# Editing a nanobody against a DUF2489 protein

The target is a DUF2489 domain-containing protein from Undibacterium.

Target sequence: MNHEDYVQSVHGQIVKTAMAMQSGEMSYLLGARKLDALRHEASVKNDDEDFMVFVAIASDTDDFPLGTVREYWDKDALAKLQPEIDAAETWAREHSEHICAKLIRRFS

Starting nanobody, numbered sequentially along the chain: QVQLVESGGGLVQPGGRLRLSCAASGFLDVFILLQWYRQSPGTERELVAAITVVRGRTDYGDSVKGRFTISRDNAKTTVYLEMNSLKPEDTATYYCSALNSYGSYWGRGTQVTVSS

All structures and outcomes here are model predictions, so experiments could tell a different story.

## 1. Positions 55 and 104

The first variant changes R to N at position 55 and S to K at position 104, and predicted binding is much weaker. The binder's R55, in CDR2, hydrogen-bonds to the target's D60, lies against F64 and forms salt bridges with D63 and E84. In CDR3, the binder's S104 makes a backbone hydrogen bond to the target's E49. Short, neutral asparagine cannot replace those salt bridges, but the variant has no reliable bound structure, and either edit could be responsible.

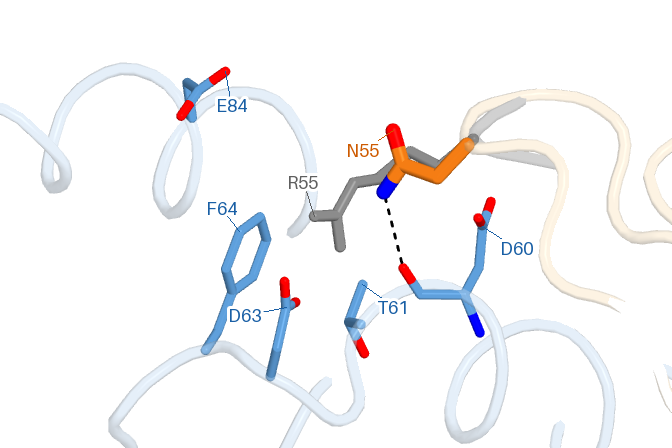
R to N at position 55 near the target's D60, D63, F64 and E84, with the old side chain gray, the new one orange and target residues blue. In every panel, a dashed line is a polar contact in that particular model; the discussion ignores those that don't recur across predictions.

## 2. Positions 54 and 55

With V to L at position 54 and R to K at position 55, the design ranks about the same. The binder's L54 keeps valine's contact with the target's W91 and adds packing and a backbone hydrogen bond to D60. Lysine holds on to the target's D60 and D63 but gives up F64 and E84. Gains and losses may cancel, and the starting design stays in place.

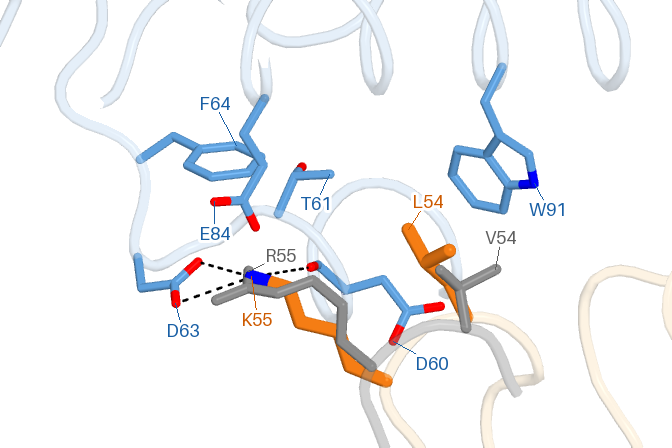
V to L at position 54 and R to K at position 55, with the target's D60, D63, F64, E84 and W91.

## 3. Positions 100 and 101

Changing N to S at position 100 and S to D at position 101 makes the nanobody far less likely to bind, by the model. Its N100 only grazes the target's V53, while its S101 rests on H95 and hydrogen-bonds through the backbone to H98. No dependable placement emerges for the variant. An extra negative charge may sit badly against this acid-rich surface, though the edits cannot be separated.

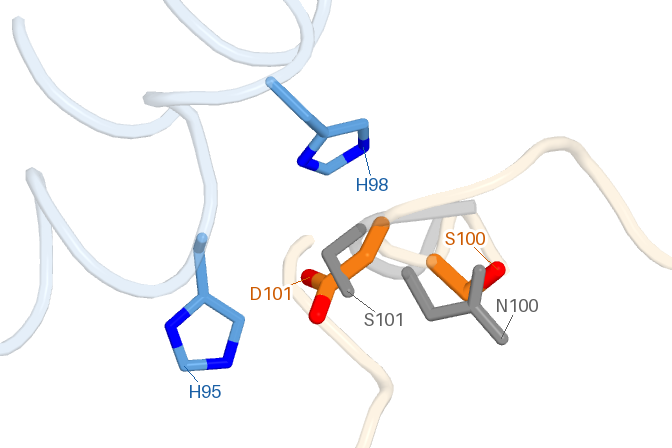
N to S at position 100 and S to D at position 101, beside the target's H95 and H98.

## 4. Position 35

A single edit, Q to L at position 35, is expected to give a stronger binder. Both side chains merely brush the target's M52, so direct contact does not explain the gain. Elsewhere, the binder's Y37 gains a hydrogen bond to the target's D47 and its V54 a backbone hydrogen bond to D60, while contacts with S59 and F64 fade. Hydrophobic leucine may help the nanobody settle differently. This becomes the best design so far.

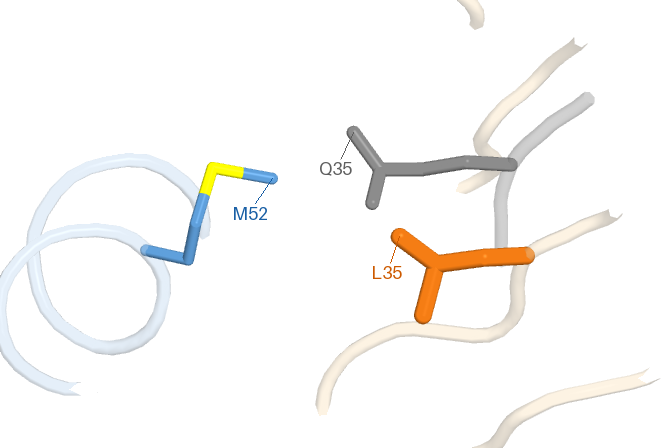
Q to L at position 35, next to the target's M52.

## 5. Positions 32 and 99

This variant has I to R at position 32 and L to M at position 99, and the modelled interaction gets much weaker. The binder's I32 sits against the target's V53, A56 and H95, and its L99 against E49, M52 and V53. Much of that patch is nonpolar, so burying a charged arginine could be costly. Without a trustworthy model of the complex, methionine cannot be cleared either.

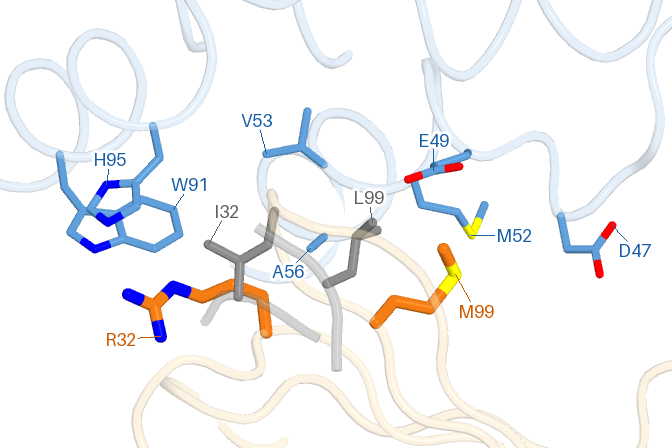
I to R at position 32 and L to M at position 99, with the target's E49, M52, V53, A56 and H95.

## 6. Positions 53 and 101

Pairing V to L at position 53 with S to N at position 101 leaves predicted binding essentially unchanged. The binder's residue 53 hardly meets the target either way. Its N101 hydrogen-bonds to the target's backbone from E94 through H98, but I32 loses the target's A56 and R55 loses its salt bridge to E84. The new hydrogen bonds bring no net benefit, and neither edit is kept.

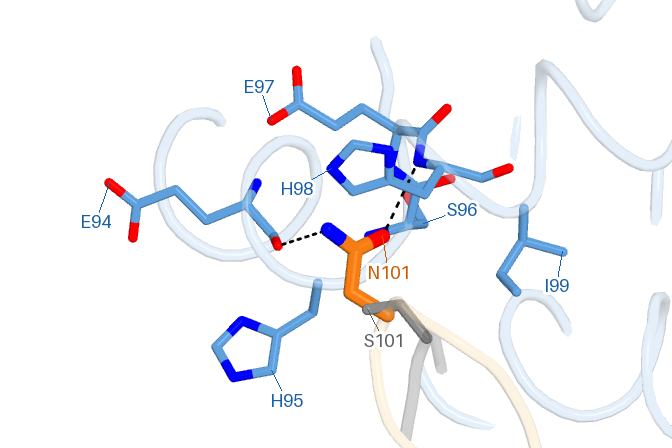
S to N at position 101, alongside the target's E94, H95, S96, E97 and H98.

## 7. Positions 30 and 55

With V to T at position 30 and R to K at position 55, the design ranks higher. The binder's V30 has no consistent contact, and threonine just reaches the target's H95. Lysine again keeps D60 and the D63 salt bridge while losing E84, and the binder's R57 regains packing against the target's S59. These small shifts do not clearly explain the gain, and neither edit can take the credit alone. Both join L35 in the best design so far.

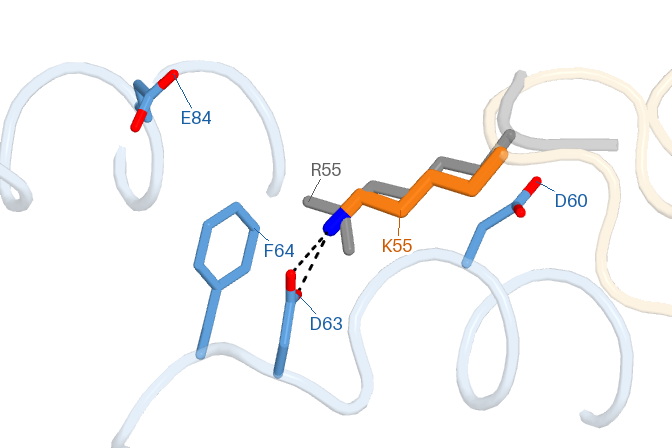
R to K at position 55, among the target's D60, D63, F64 and E84.

## 8. Position 57

Swapping R to K at position 57 makes no real difference to the modelled interaction. Like arginine, the binder's lysine lies against the target's S59, hydrogen-bonds to its backbone and forms a salt bridge with D62. Either long, positive side chain seems able to do this job. The design keeps R57.

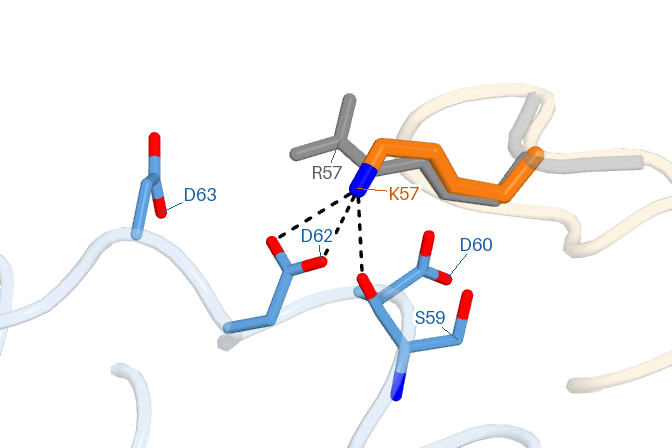
R to K at position 57, with the target's S59, D60, D62 and D63.

## 9. Positions 52 and 56

Next come T to H at position 52 and G to P at position 56, and the result is expected to be a much weaker binder. The binder's T52 fits against the target's A56 and D60 and hydrogen-bonds to D60, which its G56 only skims. The model cannot place the variant with confidence. Histidine may be too bulky here, or proline may forbid a loop shape that glycine allows.

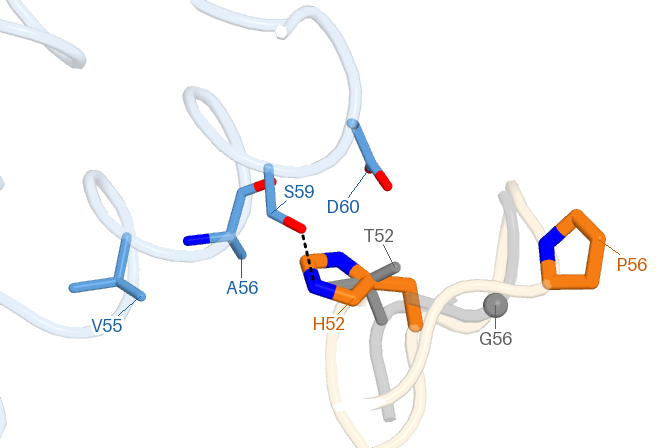
T to H at position 52 and G to P at position 56, near the target's A56, S59 and D60.

## 10. Positions 35 and 99

After L to Q at position 35 and L to G at position 99, the design ranks far lower. The first edit undoes the gain from variant 4. The second removes the binder side chain that covers the target's E49, M52 and V53, and glycine makes no lasting contact. Hydrogen bonds to the target's D47 and H98 also disappear, despite some new packing by the binder's I32. Both edits probably contribute.

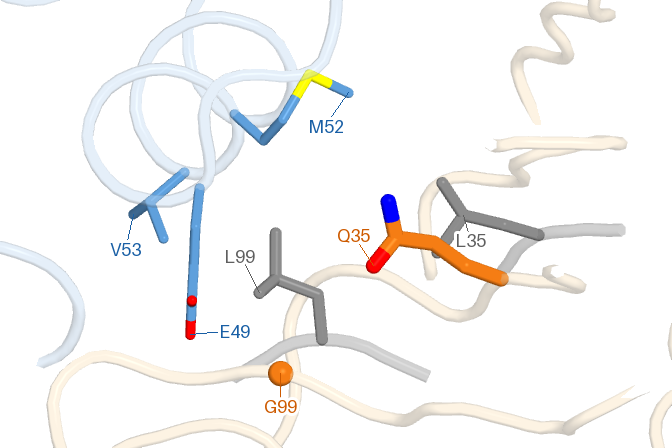
L to Q at position 35 and L to G at position 99, with the target's E49, M52 and V53.

## 11. Positions 33 and 55

Combining L to P at position 33 with K to I at position 55 makes predicted binding far weaker. The binder's L33 nestles against the target's M52 and A56, and its K55 engages D60 and D63. Proline could distort CDR1, while isoleucine has no charge to offer the aspartates. No convincing complex is predicted, so both explanations remain tentative.

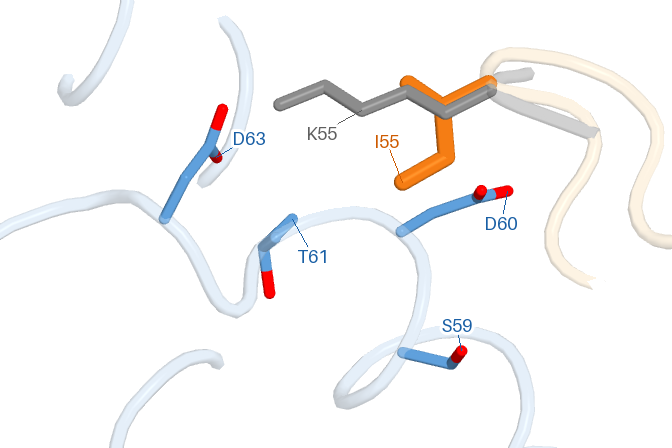
K to I at position 55, with the variant laid onto the earlier design's pose beside the target's S59, D60 and D63.

## 12. Positions 54 and 99

The variant with V to Y at position 54 and L to G at position 99 is much less likely to bind, by the model. The binder's Y54 keeps valine's contacts with the target's D60 and W91 and also reaches A88. Glycine again leaves the target's E49, M52 and V53 without leucine's packing. Both G99 variants fare badly, which points toward the missing leucine, although that edit is never tested alone.

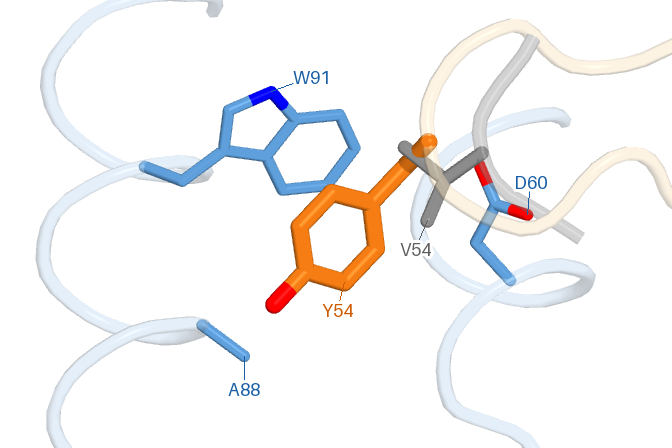
V to Y at position 54, with the target's D60, A88 and W91.

## 13. Position 101

On its own, S to I at position 101 ranks lower. The binder's isoleucine preserves serine's contact with the target's H95 and the backbone hydrogen bond to H98, and it adds packing against H98. The contacts offer no explanation for the drop, and S101 stays for now.

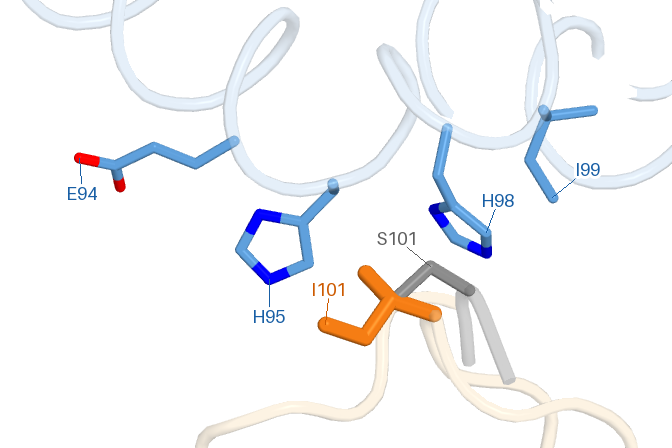
S to I at position 101, near the target's E94, H95, H98 and I99.

## 14. Positions 29 and 32

The modelled interaction gets weaker with D to E at position 29 and I to F at position 32. The binder's residue 29 scarcely reaches the target's H95 in either form. Its F32 keeps the target's V53 and A56 and trades H95 for M52 and W91. Meanwhile, the binder's L33 loses the target's A56 and its V54 loses D60. The ring may shift its neighbors, but whether that causes the decline is unclear.

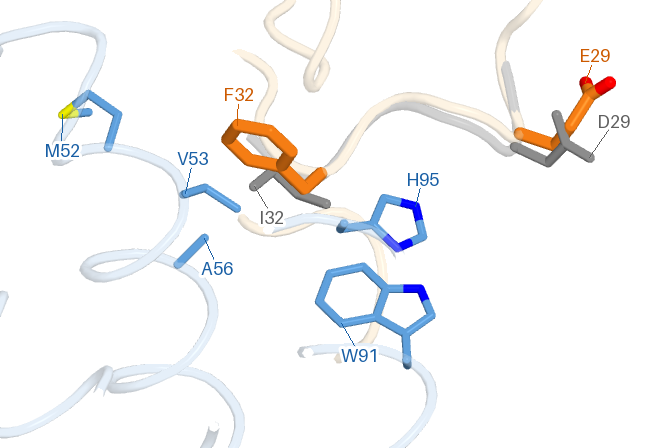
D to E at position 29 and I to F at position 32, with the target's M52, V53, A56, W91 and H95.

## 15. Positions 56 and 101

Predicted binding holds roughly level with G to R at position 56 and S to Q at position 101. The binder's R56, like glycine, only brushes the target's D60, so its charge finds no steady partner. Its Q101 stays against the target's H95 but loses the backbone hydrogen bond to H98. Both edits appear tolerated, and neither is carried forward.

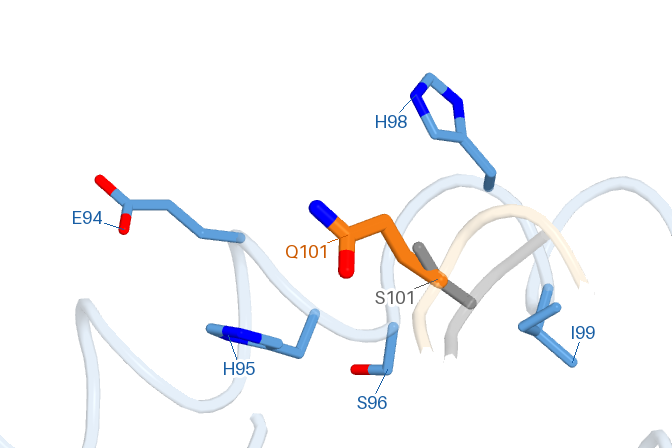
S to Q at position 101, beside the target's E94, H95, S96 and H98.

## 16. Positions 32 and 101

Together, I to Y at position 32 and S to I at position 101 are expected to make a stronger binder, and both are kept. The binder's Y32 leaves the target's A56 and H95 to lie across M52, V53 and W91, while its I101 covers H95 and H98. The binder's K55 also gains a salt bridge to the target's E84.

Only Y32 separates this design from variant 13, so tyrosine helps when I101 is present. Yet the F32 variant makes similar ring contacts, suffers the same losses at the binder's L33 and V54, and ranks lower. A ring alone therefore seems insufficient. Tyrosine's hydroxyl or the accompanying edits may make the difference.

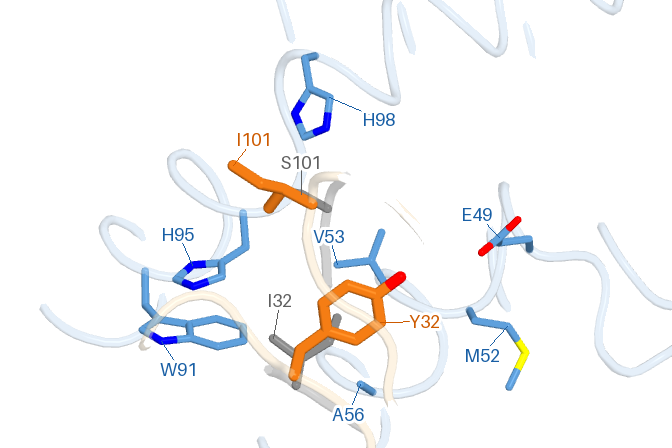
I to Y at position 32 and S to I at position 101, with the target's M52, V53, W91, H95 and H98.

## What this target wants from a binder

Variant 16 is the best design overall, carrying T30, Y32, L35, K55 and I101. Its predicted binding is much stronger than the starting nanobody's, and its interface is modelled with confidence.

Final sequence: QVQLVESGGGLVQPGGRLRLSCAASGFLDTFYLLLWYRQSPGTERELVAAITVVKGRTDYGDSVKGRFTISRDNAKTTVYLEMNSLKPEDTATYYCSALNIYGSYWGRGTQVTVSS

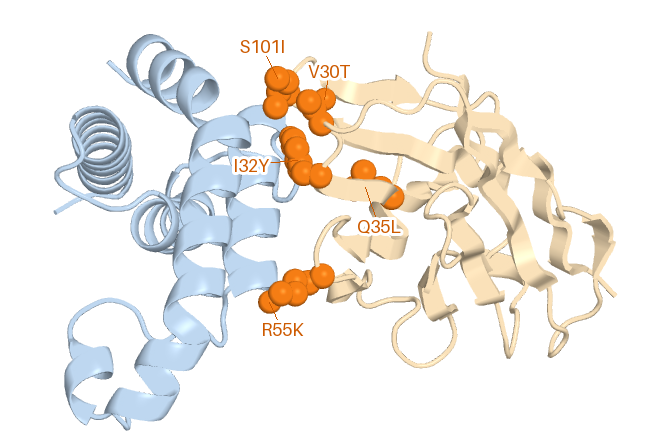
The whole final complex, with the target pale blue, the binder pale orange and side chains that differ from the start shown as orange spheres.

The predictions favor hydrophobic cover for the target's M52, V53 and W91, supplied by the binder's Y32, L33, V54 and L99. Leucine is also preferred to glutamine at binder position 35, despite making little direct contact.

For the target's acidic D60, D62, D63 and E84, they favor long, positive side chains at binder positions 55 and 57, where lysine and arginine both serve. The small, polar T52 adds a hydrogen bond to the target's D60, while the binder's Y37 and S104 hydrogen-bond to the target's D47 and E49.

Binder position 101 faces the target's H95 and H98 and depends on context. Serine, asparagine and glutamine all appear acceptable, and isoleucine features in an improvement only alongside Y32.

The predictions argue against removing the binder's L99 side chain or the positive charge at 55. They also suggest avoiding arginine at 32, histidine at 52, aspartate at 101 and proline at 33 or 56. Each of these warnings comes from paired edits, so the individual blame is uncertain.